User: The target is a DUF2017 domain-containing protein from Leucobacter, possibly just one domain of it, and the binder is a nanobody.

Target: MNLTTERLLQLRADARLERETILEYRVRGGQDPAIAFEEVPELDDFVVAALRDELLEDRGQLAEYGLARLAARSSSDDAAIHQGNADRVEFELLREIADTVPELAVAVWRAAGKLTID

Starting nanobody: QVQLQESGGGLVQPGGSLRLSCAASGSDFRYYRFGWYRQAPGKQRELVAAIRASGRTTYADSVKGRFTISRDNAKNTVYLQMNSLKPEDTAVYYCTARRLLSEDRYWGQGTQVTVSS

The predicted pose of the binder on its target:
């Protein structure tokens, strides 16, 4: 992964903005701020998701991955195959993120725990 | 929960320009990441351009320098300005929206772009 300090800072800023926008939406919608902070995922979870997307883009796999996730949610007999394929791709990316940015290991483990291969 | 409607496709000569629009309705536009994908007959759907909530953009190498993605949060609209069009840009162009930590993917119906002399 070609991850410079500047790139990581940019990705973290993007993730923070996206997380803050969700928190703002919930609070303006009437949710107690304390509940919103508890329920919305932590910043590092957004950073891991942003890094996954960047790796997929770098490798030209973002379209294929997105289509696999869509197919996995279908009623098709092939849904489980598509989920397995997407989960395997994601697991490899998560492992690389943890190796490259060790301070994200806890968030990586949370993301990996949602996959069917863990 | 998010509905996307593309417009602006059509027939254009090589070297011409075209601007695609994607009107988004439903949930709060500001926190979505948007993209344009394209699919030519017999080919896999490929990413053309993406834009994050921050405005940061990414382009496929084949369109870099010729295409520009942008978003107008006030109009809930994403644009793809396509300049210096080539026959190989011929495809159905799809607008997509997603957000981090969601499995939801939203796609428009597609708009045909045909570049032909």

How does this design sit?

Expert: Every structure and binding effect here comes from computation, with no experiment behind it. Numbering runs sequentially along each chain, not by an antibody scheme.

The nanobody lies across a mostly helical surface. In CDR1, Tyr31 rests against target Thr21, Ile22 and Tyr25, while Arg33 forms salt bridges with target Glu18 and Asp53. In CDR2, Arg52 and Arg56 pair with an acidic patch made of target Asp14, Glu54 and Glu57. CDR3 places Leu100 and Leu101 around target Phe46 and Ala49, and Asp104 beside target Arg73. Framework residues Tyr37 and Trp107 meet target Ala63 and Leu67.

User: What does Glu103Arg+Arg105Ser do in CDR3?

Expert: The predicted effect is positive, and this mutant becomes the reference. Glu103 only grazes target Arg73, whereas Arg103 forms a salt bridge with target Glu90, despite nearing target Arg52 and Arg69. Ser105 removes a positive charge from beside target Arg52, rests on target Gly66 and makes a backbone hydrogen bond to target Arg73. Relief of repulsion may help, but neither mutation can be credited alone.

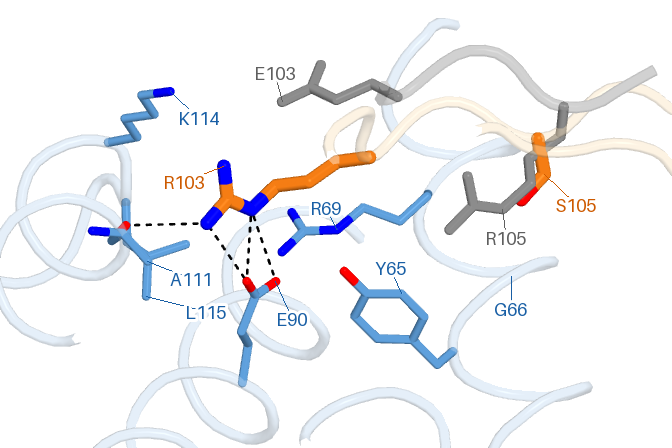
Glu103Arg+Arg105Ser near target Gly66, Arg69 and Glu90, with old side chains gray, new ones orange and target residues blue. These views use one predicted model apiece and draw its polar contacts as dashes; the text goes by what most predictions agree on, which may be fewer bonds.

User: What about Asp28Tyr in CDR1?

Expert: Predicted binding is essentially unchanged, so the reference stays. Both aspartate and tyrosine lean on target Tyr25, and the aromatic ring finds no additional partner.

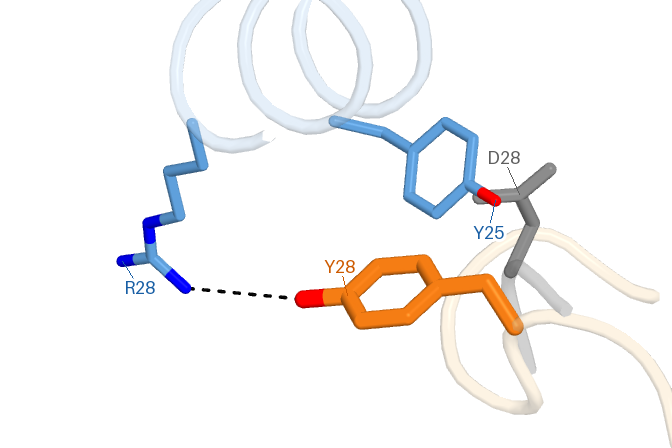
Asp28Tyr beside target Tyr25 and Arg28.

User: And Ser105Lys?

Expert: This mutant is predicted to bind far worse. Ser105 sits against target Gly66, but with lysine the complex cannot be placed reliably, so its contacts are unknown. Returning a positive charge to the vicinity of target Arg52 is a possible cause.

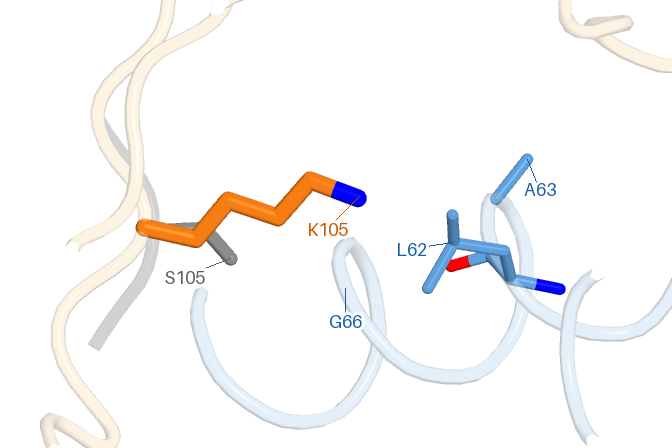
Ser105Lys laid onto the earlier design's pose, near target Leu62, Ala63 and Gly66.

User: How does Asp28Trp+Arg56Tyr fare?

Expert: It underperforms in silico. Trp28 keeps the contact with target Tyr25. Tyr56 still touches target Gln10 but gives up arginine's salt bridges to target Asp14 and Glu54, although binder Arg52 picks up Asp14. The lost charge is a plausible cause, though the pair does not isolate it.

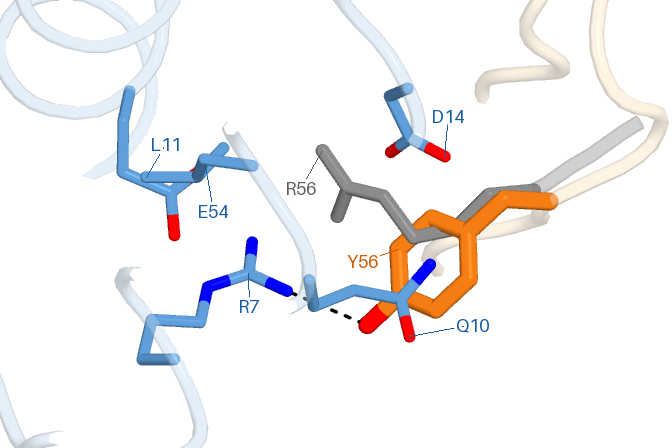
Arg56Tyr near target Gln10, Asp14 and Glu54.

User: Does Arg30Lys in CDR1 change anything?

Expert: Its predicted effect is neutral, and Arg30 stays. Lysine touches target Thr21 and pairs with target Glu24, but like arginine it lies near the positive target Arg28. Either basic residue seems acceptable in these mixed surroundings.

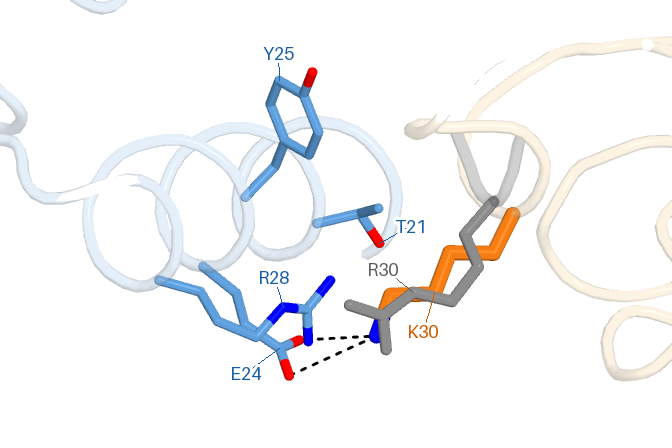
Arg30Lys among target Thr21, Glu24, Tyr25 and Arg28.

User: What happens with Leu100Ser in CDR3?

Expert: It is expected to reduce affinity sharply. Leucine nestles among target Glu18, Phe46, Ala49 and Ala50. Serine keeps the backbone hydrogen bond to target Arg52 and adds a hydrogen bond to Glu18, but loses that packing. A small polar group probably cannot replace the burial of a hydrophobic side chain.

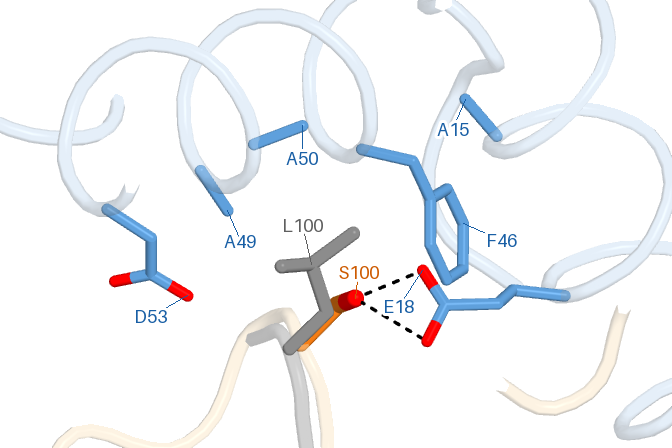
Leu100Ser with target Glu18, Phe46, Ala49 and Ala50.

User: And Tyr31Ser in CDR1?

Expert: This mutant is predicted to bind better and becomes the reference. Tyrosine spans target Thr21, Ile22 and Tyr25, while serine touches only Thr21. Meanwhile, binder Arg33 regains close contact with target Glu18. The smaller residue may let the loop settle, although the contacts do not fully explain the gain.

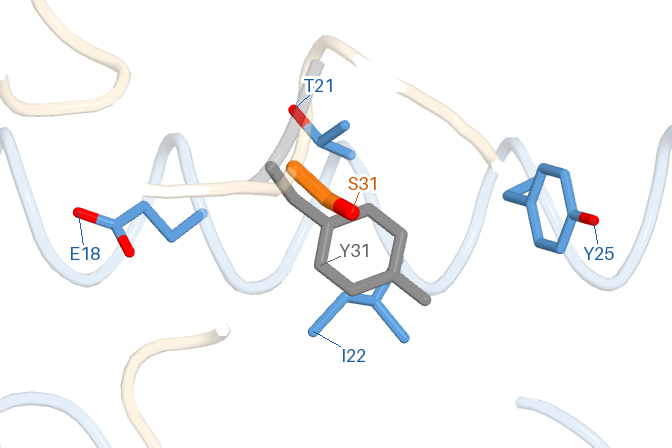
Tyr31Ser facing target Thr21, Ile22 and Tyr25.

User: What does Arg33Phe do in the same loop?

Expert: The predicted effect is strongly negative. Arginine bridges target Glu18 and Asp53, whereas phenylalanine hardly reaches either and has no charge to offer them. Binder Ser54 also loses its hydrogen bond to target Asp14. This acidic spot appears to need a positive partner.

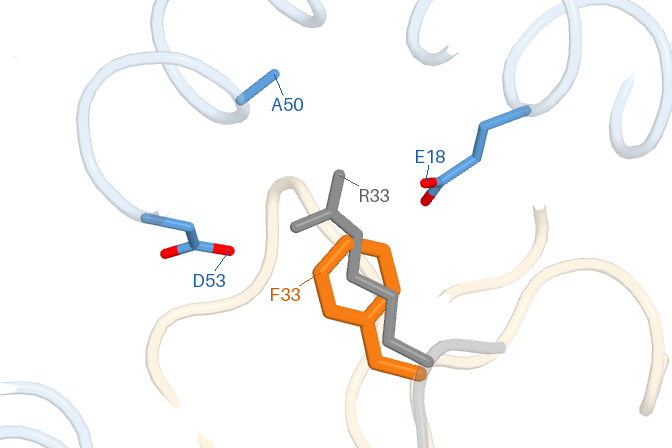
Arg33Phe near target Glu18, Ala50 and Asp53.

User: How about Leu100Phe?

Expert: It is predicted to bind worse. The ring retains leucine's contacts with target Glu18, Ala49 and Ala50 but misses Phe46, and binder Arg33 loses its salt bridge to target Glu18. Shape seems to matter here as well as hydrophobicity.

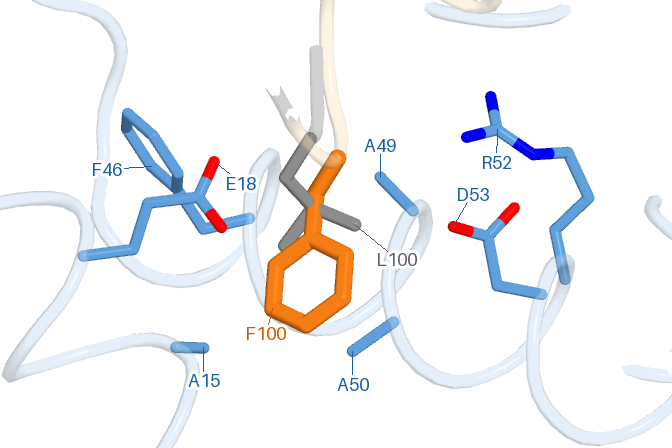
Leu100Phe among target Glu18, Phe46, Ala49 and Ala50.

User: What is the effect of Arg56Phe in CDR2?

Expert: It underperforms badly in silico. The salt bridges to target Asp14 and Glu54 disappear, as does the contact with target Gln10, and the ring merely brushes Asp14. Binder Arg52 again picks up Asp14, apparently without compensating. This single mutation supports a need for positive charge at 56.

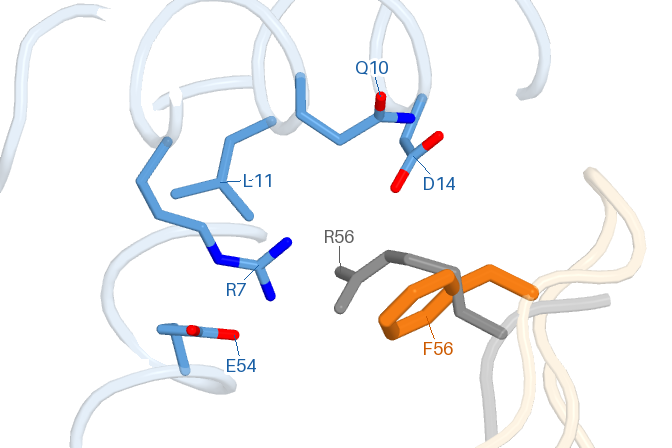
Arg56Phe with target Gln10, Asp14 and Glu54.

User: And Asp104Val in CDR3?

Expert: Expected affinity stays about level, so Asp104 is kept. Valine still lies against target Arg73 but cannot form aspartate's salt bridge, which suggests that this charge pair contributes little.

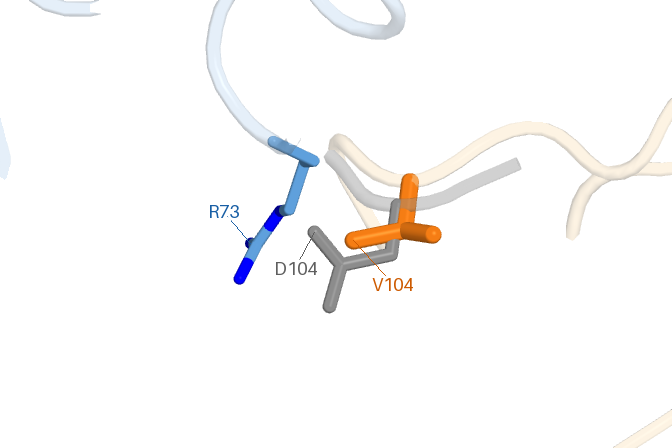
Asp104Val beside target Arg73.

User: What about Asp104Tyr?

Expert: A large loss of affinity is predicted. No dependable pose emerges, so there are no contacts to compare with aspartate's. Since valine manages without the salt bridge to target Arg73, the ring's bulk is a likelier problem than the missing charge.

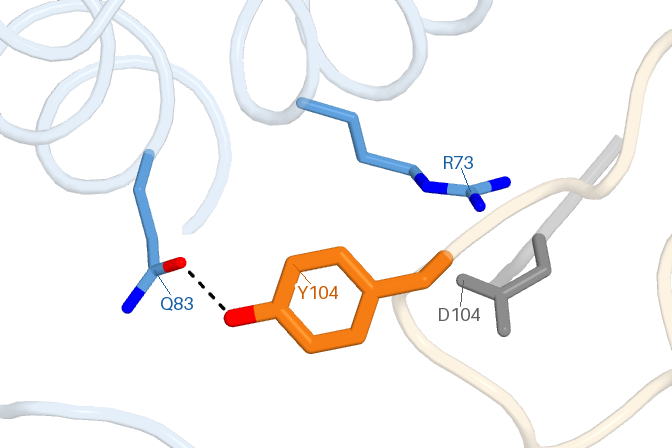
Asp104Tyr near target Arg73 and Gln83.

User: How does Arg56Val+Arg99Tyr, in CDR2 and CDR3, compare?

Expert: Its predicted effect is negative. Val56 touches target Asp14 without arginine's salt bridges. Arg99 has only a marginal contact with target Ile22, while Tyr99 hydrogen-bonds to target Arg26. The nanobody shifts, and binder Arg30 loses its pairing with target Glu24. The result fits the other replacements of Arg56, but either mutation could contribute.

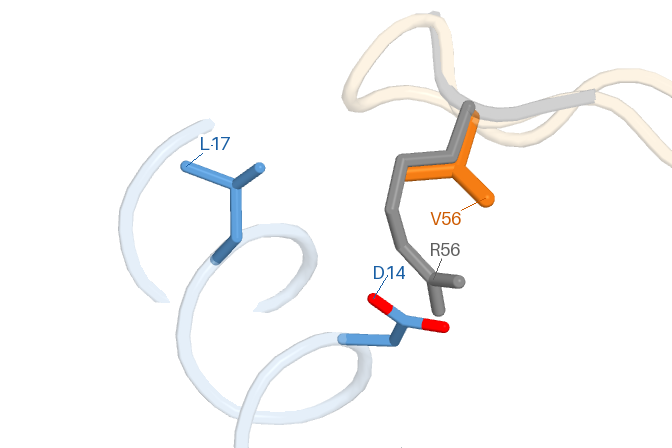
Arg56Val near target Asp14 and Leu17, with the old binder laid onto the new pose.

User: And Asp104Glu?

Expert: It performs on a par with the reference in silico and is not adopted. Glutamate keeps the charge yet scarcely contacts target Arg73, another sign that aspartate's salt bridge is dispensable.

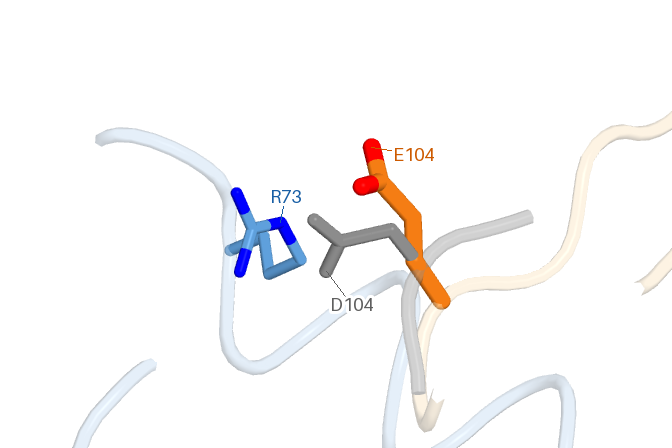
Asp104Glu next to target Arg73.

User: What does Leu100Trp do?

Expert: This mutant is predicted to bind much worse. Tryptophan keeps target Phe46 but leaves Glu18, Ala49 and Ala50 for Ile22, Arg26 and Pro41. The pose moves, bringing binder Arg99 near the like-charged target Arg26. The indole is probably too large for the space leucine fills.

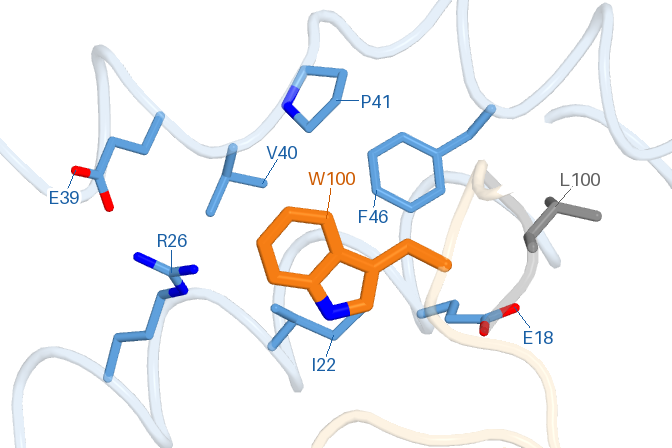
Leu100Trp with target Ile22, Arg26, Pro41 and Phe46.

User: How about Arg103Gly in CDR3?

Expert: It is expected to enhance affinity, making it the new reference. Glycine makes almost no contact and gives up the salt bridge to target Glu90, but it removes a positive charge from beside target Arg52 and Arg69. Binder Arg98 now touches target Leu62, and binder Leu100 reaches target Asp53. Less repulsion, or a more flexible loop, may outweigh the lost pairing.

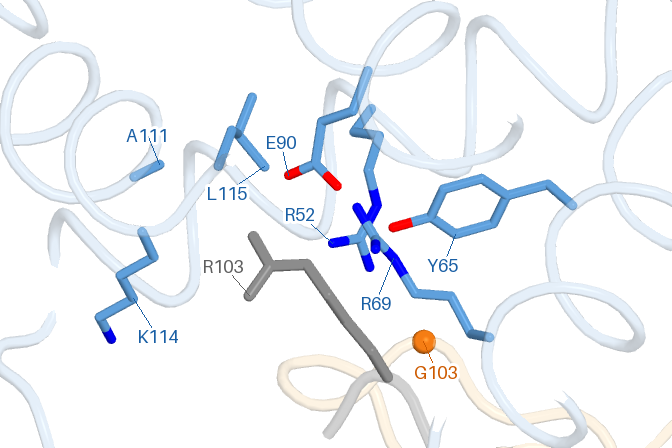
Arg103Gly near target Arg52, Tyr65, Arg69 and Glu90.

User: And Ser105Tyr?

Expert: The prediction shows no real difference, so Ser105 remains. Tyrosine adds contact with target Leu62 but loses serine's backbone hydrogen bond to target Gly66, and binder Asp104 and Tyr106 come away from target Leu70. These changes may cancel. With a ring tolerated here, lysine's problem looks more like charge than size.

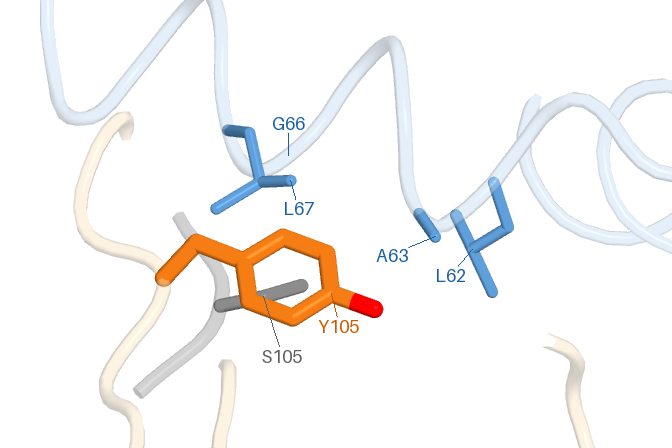
Ser105Tyr against target Leu62, Ala63 and Gly66.

User: What happens with Ser31Asp+Ser54Glu, in CDR1 and CDR2?

Expert: The predicted effect is heavily negative. Asp31 loses serine's contact with target Thr21. Glu54 gives up the hydrogen bond to target Asp14 and lies against target Leu17, Glu18 and Thr21. Repulsion from Glu18 is a reasonable suspect, though the two mutations cannot be separated.

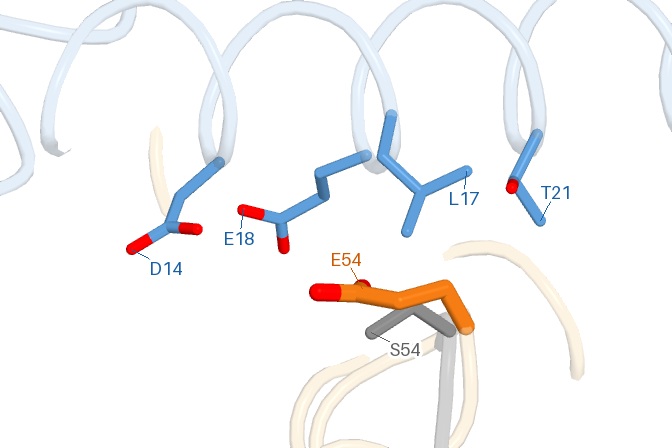
Ser54Glu near target Asp14, Leu17, Glu18 and Thr21, with the old binder laid onto the new pose.

User: What about Ser54Ile?

Expert: It is expected to reduce affinity. Isoleucine touches target Asp14 and Leu17 but has no hydroxyl to hydrogen-bond with Asp14. The added hydrophobic contact apparently does not make up for that.

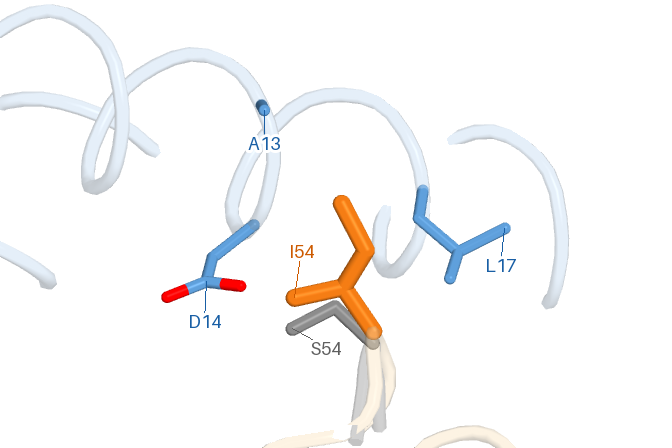
Ser54Ile beside target Ala13, Asp14 and Leu17.

User: Which design comes out best overall?

Expert: The one carrying Tyr31Ser+Glu103Gly+Arg105Ser relative to the start. It is predicted to bind far better than the starting nanobody, with a confidently modelled interface.

Final nanobody: QVQLQESGGGLVQPGGSLRLSCAASGSDFRSYRFGWYRQAPGKQRELVAAIRASGRTTYADSVKGRFTISRDNAKNTVYLQMNSLKPEDTAVYYCTARRLLSGDSYWGQGTQVTVSS

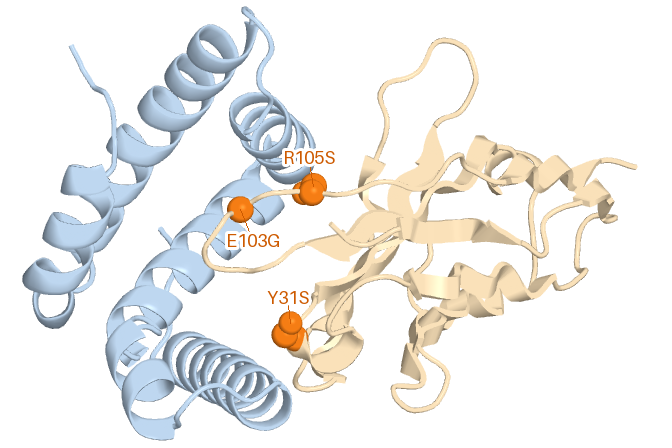
The whole final complex, with the target pale blue, the binder pale orange and side chains that differ from the start as orange spheres.

User: What does this target want from a binder?

Expert: The predictions favor positive charge facing its acidic patch. Binder Arg33 pairs with target Glu18 and Asp53, and binder Arg56 with target Asp14 and Glu54. Every mutant lacking either is predicted to bind worse. Binder Arg52 and Arg98 add salt bridges, though neither is varied here.

They also favor leucine at binder position 100, against target Phe46, Ala49 and Ala50, over both serine and aromatic rings. Small residues do best elsewhere: serine at 54 to hydrogen-bond with target Asp14, serine at 31 and glycine at 103. Position 105 accepts the uncharged serine or tyrosine, while 28, 30 and 104 allow some variation without a predicted gain.

The features to avoid are positive charge at binder positions 103 and 105, near the target's arginines, bulky rings at 100 or 104, and probably added acids facing target Glu18. In these predictions, a well-fitting side chain with a suitable charge counts for more than one that simply touches more of the target.